# Mutating an antibody Fv against an FeS cluster biogenesis protein

The target was an FeS cluster biogenesis domain-containing protein from Actinomycetota, possibly a single domain of it.

Target (residues named without a prefix): MLTLTPSAVEAVDALLHSPAVPDDAGLRIATAGESQLSVEIVPEPAPGDQVIEDGGARVFVDPEAAPMLDDVQLEARAQGDQIAFGLRPRFGGNGSGG

Starting Fv (heavy chain H: and light chain L:, each numbered sequentially): VH: QVQLQQSGAELARPGASVKLSCKATGYTFTDYYIQWVKQRPGQGMEWIGAIYPRFGYTRYTQKFKGKATLTADKSSSTAFMQLRSLASEDSAVYYCARSPSFKTLFSLDYWGQGTTLTVSS VL: QAVVTQESALTTSPGETVTLTCRSSTGEDWIGVTYNWVQEKPDHLFTGLIGGTTNRIPGVPARFSGSLIGDKAALTITGAQTEDEAIYFCALRVVLFTVFGGGTKLTVL

The predicted pose of the binder on its target:
């Protein structure tokens, strides 16, 4: 189950609280073809998405992407004045994401 | 058939503001992002930011926060970019481009013809 | 800041296959990263070619293809034509921001 680092929680929370973002919005992670992942802000989860809430952050995981995200954490990294996302191995056992 | 028609060339003085427009036809305006790009001779292309007209959601590169304001009018299918506190470095060609909604992979499929802004002292 | 690097210029001939490359400073462990290709013809005429790294935009000639080769994105023109002489920009998409490369001027002799 995907979990979020503190940096990811902060970054997603900031994105979702930008002006004009709907209240139910989240950062959605989905497959982008054969082993690639896409990341996008969406207004609501798609049917069957995992919903992960942590503080003010909300992340949706497409069912097809979910197996690729077992035992990893979403982290945010500064890229100049922008934010990028990556995955890292989770330490200290499985989180129940959700 | 998809077309992005941008407003005509602008001549402005330093310190003024200008509002550039990008009128979309041939598709459902609220289903796509509008991206804004600056091109200066010899300096390449700079992404300014984007707007999603359905919600009015905006995103800016840090350099353009406070300089550019993106808005959209759903009833006229027109996106706008206001540039304030104009200076000589704001002289450029400004483009709008369409990108798909969140349900499709990103692309920059259709582009406007560009609006030339000249800031002269 | 992400940096996107392209060849500054390439020369090919009609009928030849040519490959343009695009490299970014993003790591292999970053997600939500795609490479996108845009053509600029004289008089500032911009046309999208490739989205999502590999997807040809509808209406783009089949001779254009996008791929990912190792850590580089590639635009391949199979059977180049004289009208393909243009500047080709690679646009890196990282989640909610976009970075352009410097562009590759393709000459078709």
């Amino acid at each position: 189950m995907l979990t979020l680092t503190p940096s990811a929680v902060e970054a997603v929370d900031a994105l979702l609280h930008s002006p004009a973002v709907p209240d139910d919005a989240g950062l959605r992670i989905a497959t982008a073809g054969e082993s690639q992942l896409s990341v996008e802000i969406v207004p609501e989860p798609a049917p069957g998405d995992q919903v992960i809430e942590d503080g003010g952050a909300r992340v949706f995981v497409d069912p097809e992407a979910a197996p690729m995200l077992d035992d990893v954490q979403l982290e945010a990294r500064a890229q100049g004045d922008q934010i990028a996302f990556g995955l890292r191995p989770r330490f200290g056992g499985n989180g129940s994401g959700g | 058939q998809v077309q992005l028609q941008q407003s005509g060339a602008e001549l402005a003085r330093p310190g003024a503001s200008v509002k550039l427009s990008c009128k979309a036809t041939g598709y459902t305006f609220t289903d796509y992002y509008i991206q804004w790009v600056k091109q200066r001779p010899g300096q390449g292309m700079e992404w300014i930011g984007a707007i999603y007209p359905r919600f009015g959601y905006t995103r800016y590169t840090q350099k353009f926060k406070g300089k550019a304001t993106l808005t959209a009018d759903k009833s006229s299918s027109t996106a706008f970019m206001q540039l304030r506190s104009l200076a000589s470095e704001d002289s450029a060609v400004y483009y709008c481009a369409r990108s798909p909604s969140f349900k499709t992979l990103f692309s920059l499929d259709y582009w406007g013809q560009g609006t030339t802004l000249t800031v002269s002292s | 800041q992400a940096v996107v690097t392209q060849e500054s210029a390439l020369t090919t001939s009609p009928g030849e296959t040519v490959t343009l490359t695009c490299r970014s400073s993003t790591g292999e462990d970053w997600i939500g990263v795609t490479y996108n290709w845009v053509q600029e013809k004289p008089d500032h005429l911009f046309t999208g070619l490739i989205g999502g790294t590999t997807n040809r935009i509808p209406g783009v000639p089949a001779r254009f293809s996008g791929s990912l080769i190792g850590d580089k994105a590639a635009l391949t023109i199979t059977g180049a034509q004289t009208e393909d002489e243009a500047i080709y920009f690679c646009a890196l998409r990282v989640v909610l921001f976009t970075v352009f490369g410097g562009g590759t001027k393709l000459t078709v002799l």

All structures and changes in binding described here were predicted computationally, and none was confirmed by measurement.

## 1. H:Y57W

With H:Y57W, predicted binding improved over the starting design. The tyrosine, in CDR-H2, had leaned on the target's V21 alone. Tryptophan kept that contact, spread across A20, P22, I41, V42 and P43, and hydrogen-bonded to the A20 backbone. The larger ring probably suited this mostly nonpolar patch, and the candidate became the incumbent.

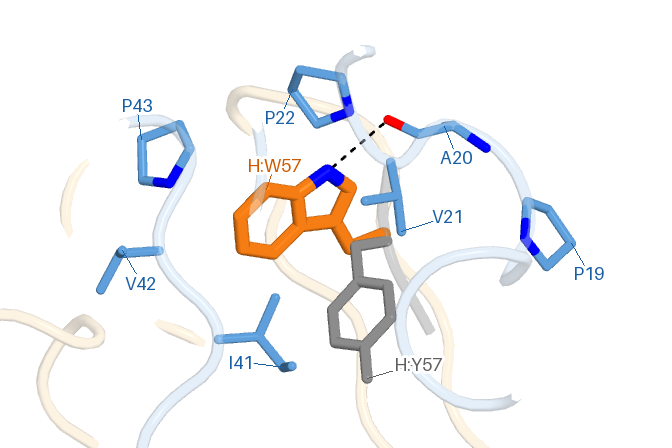
H:Y57W near A20, V21, P22 and I41 to P43, with the old side chain gray, the new one orange and target residues blue. Each close-up shows one of several predicted models, with close polar atoms joined by dashes; the text follows the consensus of the predictions, so the two can differ.

## 2. H:F102G and L:T34L

H:F102G with L:T34L improved predicted binding over the incumbent. In CDR-H3, the phenylalanine had rested on V42 and P43, whereas glycine only grazed R28 and V42. In CDR-L1, leucine reached A32, Q36 and S38, where threonine had found no steady partner.

L:T53 also gained a hydrogen bond to Q36 and H:Y52 met P43, while H:W57 lost P22, P43 and its bond to A20. The leucine's contacts offered a plausible explanation, but this candidate could not apportion the credit. Both mutations were carried forward.

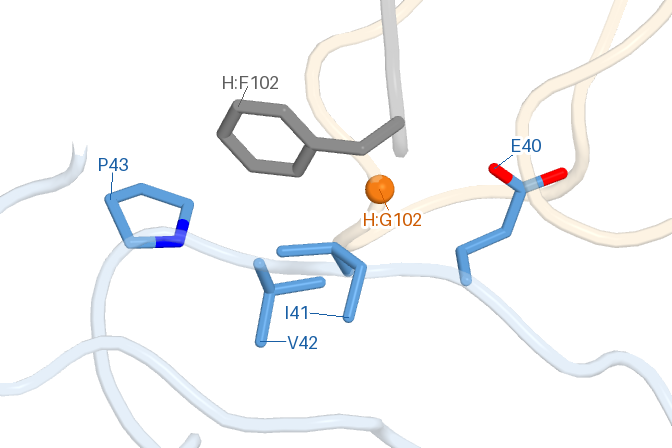
H:F102G beside E40, I41, V42 and P43.

## 3. H:Y52R and L:I31F

Introducing H:Y52R and L:I31F sharply lowered predicted affinity. H:Y52 had lain against P43, while L:I31, in CDR-L1, had nestled among L37, V39, F85 and L87 and paired its backbone with that of F85. The candidate could not be placed reliably on the target. A ring may have crowded that site, or arginine may have suited P43 poorly. Neither was kept.

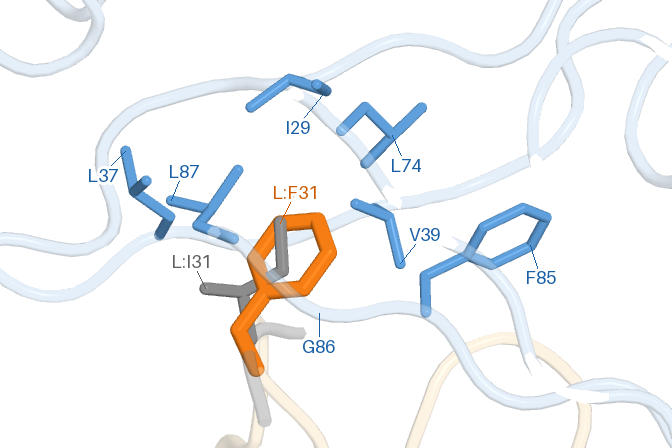
L:I31F among L37, V39, F85 and L87.

## 4. H:F106Y

With H:F106Y, predicted binding held steady. This CDR-H3 phenylalanine only brushed E40, and tyrosine did the same. The added hydroxyl apparently found no useful partner, and the incumbent stayed.

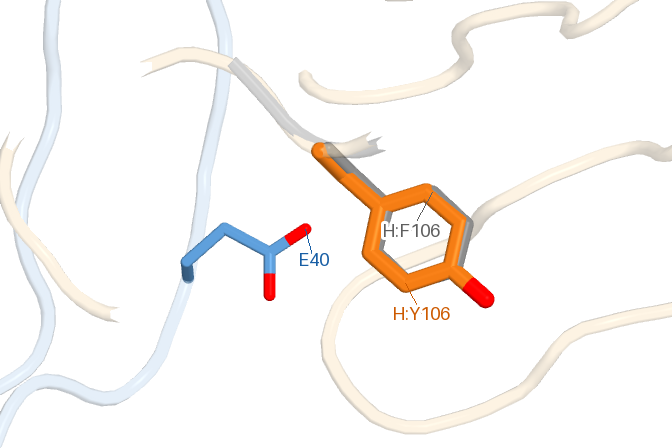
H:F106Y beside E40.

## 5. L:L34T

L:L34T left predicted binding far weaker than the incumbent's. Restoring threonine removed the contacts with A32, Q36 and S38, and L:T53 lost its hold on Q36. This reversion isolated the leucine's value in the incumbent: its longer nonpolar side chain seemed to span a gap that threonine could not. Leucine was retained.

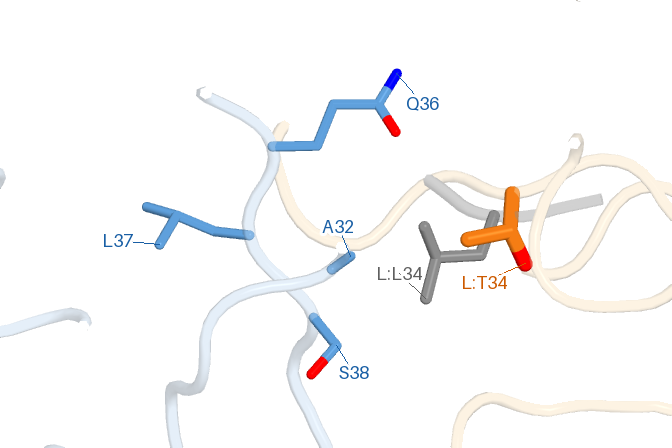
L:L34T beside A32, Q36, L37 and S38.

## 6. L:I31E

Introducing L:I31E greatly reduced predicted affinity, and no dependable bound arrangement emerged. Isoleucine had sat among the hydrophobic L37, V39, F85 and L87. A carboxylate there would presumably have shed water with no countercharge to compensate. The candidate was dropped.

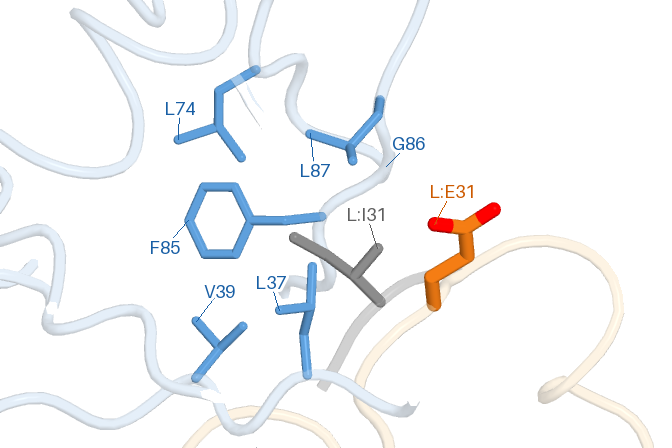
L:I31E laid onto the earlier design's pose, among L37, V39, F85 and L87.

## 7. L:W30E

With L:W30E, predicted binding was about unchanged. The tryptophan had covered Q79 and A84, and glutamate kept only A84. The contacts of H:Y52 with P43 and L:V94 with A84 also lapsed. These losses apparently cost little, suggesting that this CDR-L1 position was far more tolerant of charge than its neighbor L:I31. The incumbent stood.

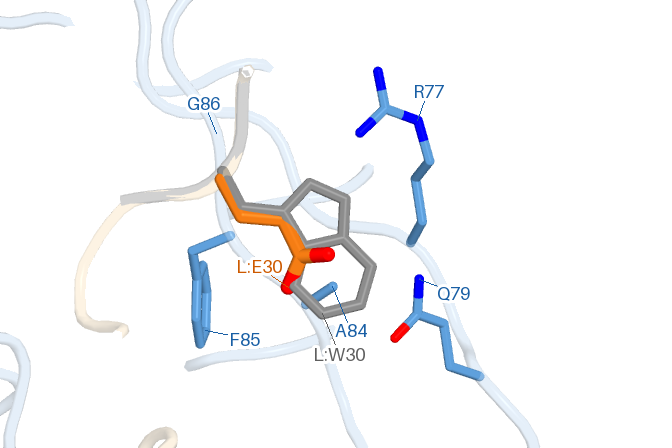
L:W30E near R77, Q79 and A84.

## 8. L:R93H and L:F97Y

L:R93H with L:F97Y, both in CDR-L3, left predicted binding level with the incumbent's. Histidine replaced the arginine's salt bridge to E40 with a hydrogen bond, and tyrosine lay against Q82 as phenylalanine had. L:L96 gained contact with L15, while L:L34 lost A32 and Q36, and H:Y52 lost P43. Each new side chain kept its predecessor's partner, which may explain the tie. Neither was adopted.

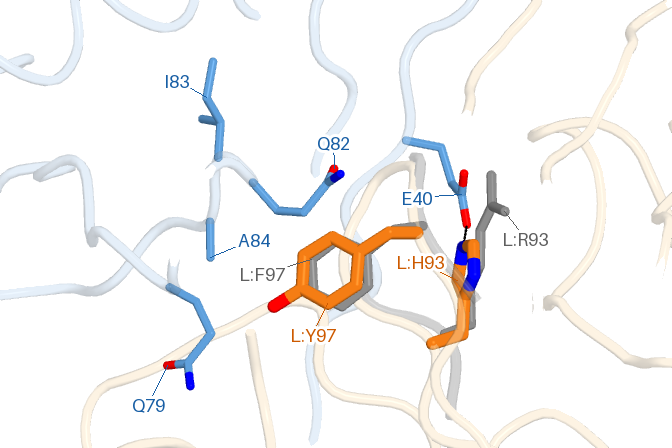
L:R93H and L:F97Y with E40, Q82 and nearby target residues.

## 9. L:G32R

Introducing L:G32R lowered predicted affinity drastically. This CDR-L1 glycine had formed a main-chain hydrogen bond with L37, and with arginine the complex could not be modelled with confidence. Such a close approach probably left no room for a large side chain, or required a conformation that glycine adopts more easily. Glycine stayed.

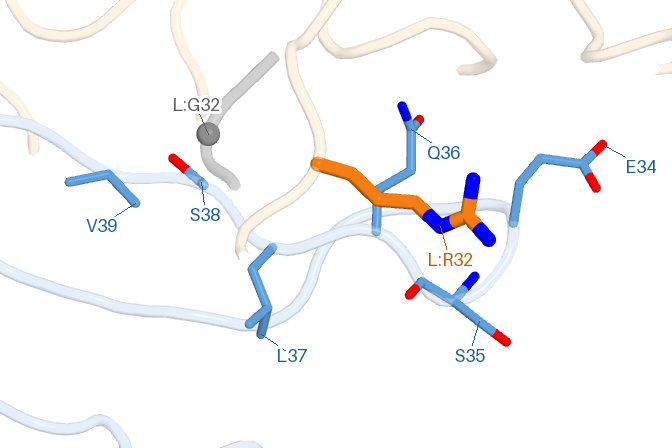
L:G32R laid onto the earlier design's pose, beside Q36, L37 and S38.

## 10. H:F106I and L:I31L

With H:F106I and L:I31L, predicted binding weakened greatly. H:I106 lost even the glancing contact with E40. L:L31 preserved the isoleucine's hydrophobic contacts and backbone bond, and added I29.

Around E40, H:Y33 and the H:G102 backbone gained hydrogen bonds, but the L:R93 salt bridge disappeared. H:Y52 also left P43. The lost bridge may have mattered, though neither mutation could be singled out, and both were discarded.

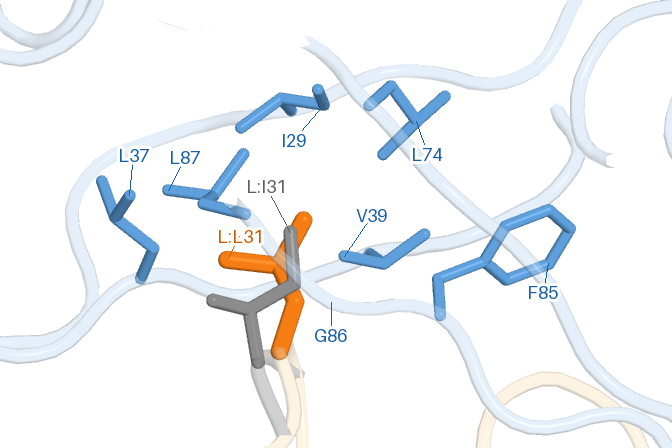
L:I31L among I29, L37, V39, F85 and L87.

## 11. H:F55S

H:F55S improved predicted binding over the incumbent. The CDR-H2 phenylalanine had rested on P22 and P43. Serine kept P22 and hydrogen-bonded to the A20 backbone. Meanwhile H:Y33 bonded to the I41 backbone, H:Y52 reached P22 and H:S101 reached P43. The small polar side chain probably let its neighbors settle closer while making a bond of its own. This candidate became the incumbent.

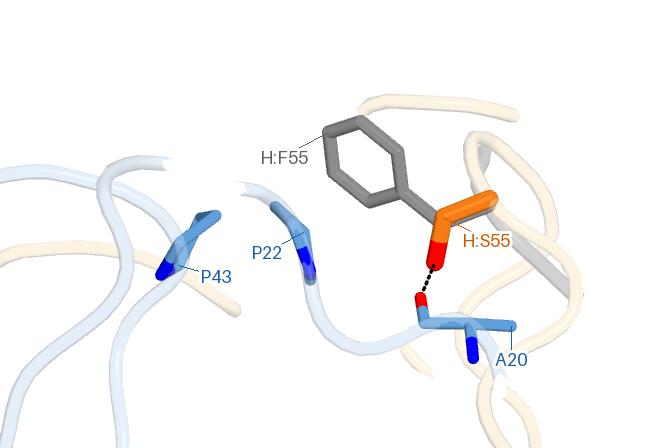
H:F55S beside A20, P22 and P43.

## 12. H:L105F and L:L96F

Introducing H:L105F and L:L96F lowered predicted affinity. In CDR-H3, H:L105 had touched A32, whereas phenylalanine merely skimmed S38. In CDR-L3, L:F96 kept L15 but lost I41. The L:A2 backbone gained a bond to Q82, but peripheral contacts with D81, E40 and G33 were lost. One or both rings probably fitted less well than leucine, and the incumbent remained.

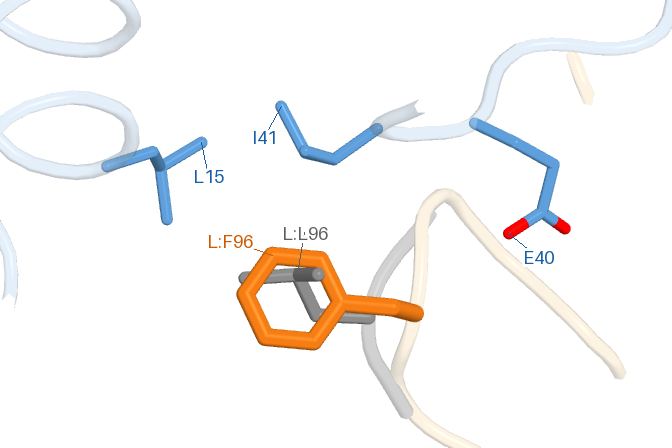
L:L96F near L15, E40 and I41.

## 13. L:L34S

With L:L34S, predicted binding weakened. Serine held none of the leucine's contacts with A32, Q36 and S38. Both L:T53 and the L:V33 backbone lost hydrogen bonds to Q36, and H:F106 left E40. As with threonine, a short polar side chain seemed unable to support this edge of the interface, so leucine stayed.

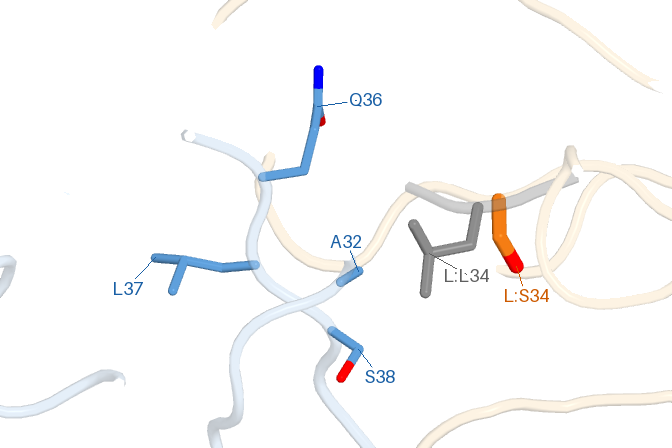
L:L34S beside A32, Q36, L37 and S38.

## 14. H:S55E and L:I31M

H:S55E with L:I31M weakened predicted binding relative to the incumbent. Glutamate touched A20 and P22 but lacked the serine's hydrogen bond, as expected if the partner was a backbone carbonyl needing a donor. Methionine kept the isoleucine's contacts and extended to I29, L74 and G86. Contacts with E40, R77 and G33 faded elsewhere. The methionine's wider reach did not yield a net gain, though either mutation could have caused the decline. Neither was kept.

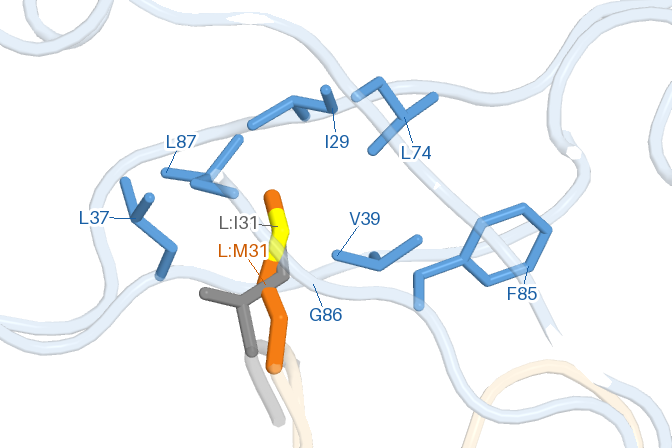
L:I31M among I29, L37, V39, L74, F85 and L87.

## 15. L:R93Q and L:L96K

Introducing L:R93Q and L:L96K sharply reduced predicted affinity. Glutamine made no lasting target contact where arginine had lain along E40 and formed a salt bridge. Lysine kept L15 but lost I41, bringing a charge to a hydrophobic spot. Heavy-chain contacts with D81, P43 and A46 also vanished. Both mutations were plausible liabilities, and the candidate was set aside.

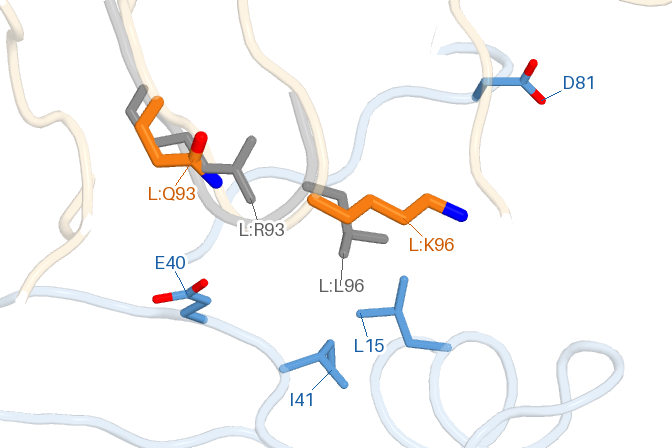
L:R93Q and L:L96K with L15, E40, I41 and D81.

## 16. L:R93M

With L:R93M, predicted binding fell steeply. Methionine offered length without charge and lost E40 altogether. H:Y33 also lost its bond to I41, and H:Y52 left P22 and P43. New contacts with A20, E40 and Q79 elsewhere evidently did not compensate. Taken with the histidine and glutamine candidates, this suggested that the position needed to maintain a polar interaction with E40. Arginine was retained.

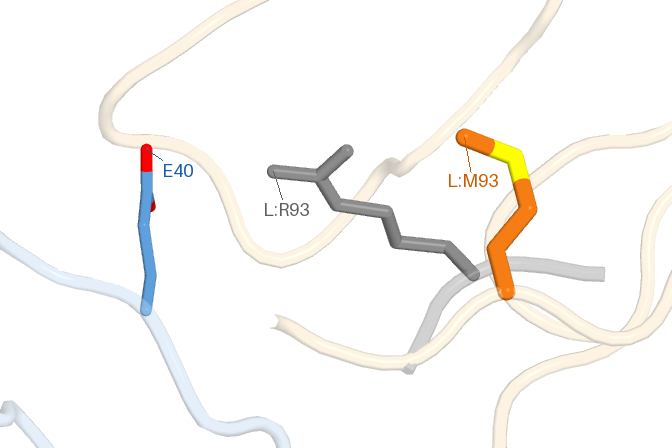
L:R93M beside E40.

## 17. H:G56A

H:G56A held predicted binding about level with the incumbent's. Glycine and alanine alike made only marginal contact with A20. This CDR-H2 position seemed to have room for a methyl group but nothing to gain from it, and the incumbent was unchanged.

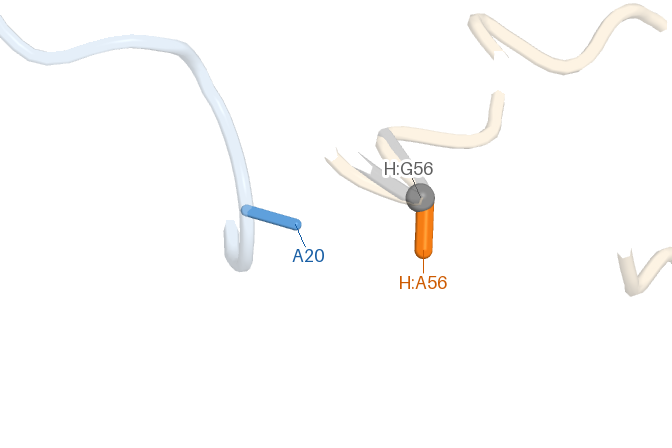
H:G56A beside A20.

## 18. L:L34K

Introducing L:L34K lowered predicted affinity. Lysine kept S38 and hydrogen-bonded to the L37 backbone, but gave up A32 and Q36. The bonds from L:V33 and L:T53 to Q36 were lost, as was the contact of H:S101 with P43. Length alone was apparently insufficient, since lysine, like threonine and serine, failed to preserve the arrangement around Q36. The mutation was dropped.

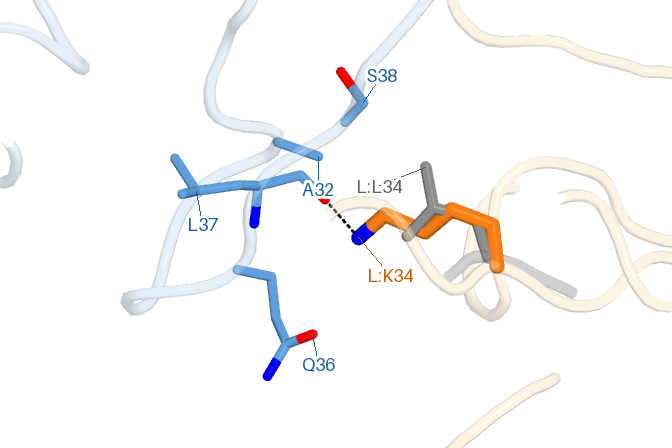
L:L34K beside A32, Q36, L37 and S38.

## The final design and what the target wants

The best design was candidate 11, carrying H:F55S, H:Y57W, H:F102G and L:T34L. It was predicted to bind far better than the starting Fv, and its interface was modelled with confidence.

Final Fv: VH: QVQLQQSGAELARPGASVKLSCKATGYTFTDYYIQWVKQRPGQGMEWIGAIYPRSGWTRYTQKFKGKATLTADKSSSTAFMQLRSLASEDSAVYYCARSPSGKTLFSLDYWGQGTTLTVSS VL: QAVVTQESALTTSPGETVTLTCRSSTGEDWIGVLYNWVQEKPDHLFTGLIGGTTNRIPGVPARFSGSLIGDKAALTITGAQTEDEAIYFCALRVVLFTVFGGGTKLTVL

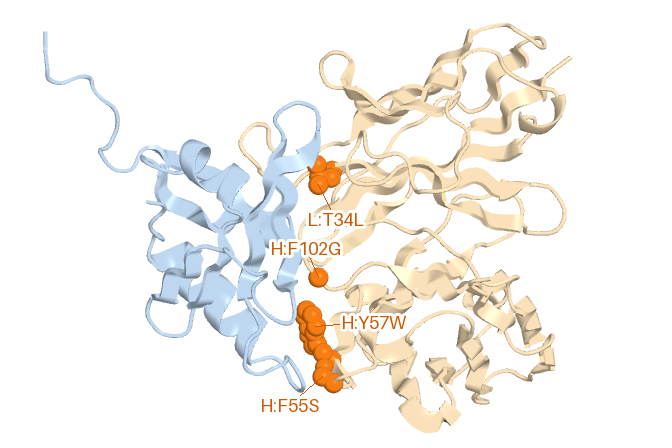
The final complex, with the target pale blue, the binder pale orange and side chains that differ from the start shown as orange spheres.

The predictions favored a CDR-L1 held closely against the target's strands. That meant a hydrophobic L:I31 among L37, V39, F85 and L87, glycine at L:32 beside the L37 backbone, and leucine at L:34 across A32, Q36 and S38. No candidate replacing L:I31 matched the incumbent, although the hydrophobic alternatives were tested only alongside other mutations.

In CDR-L3, they favored a partner for E40 at L:93, with arginine's salt bridge retained and histidine tolerated in one paired candidate. Leucine at L:96, against L15 and I41, was not bettered. In CDR-H2, they favored a broad aromatic at H:57 over A20, V21 and I41, together with a small hydrogen-bond donor at H:55. The separate value of H:G102 remained unknown.

The mutations to avoid, by these predictions, were an acid at L:31, a bulky replacement for L:G32, polar or charged residues at L:34, and anything at L:93 that abandoned E40. L:W30E, H:G56A and H:F106Y made little predicted difference, suggesting some latitude at those positions.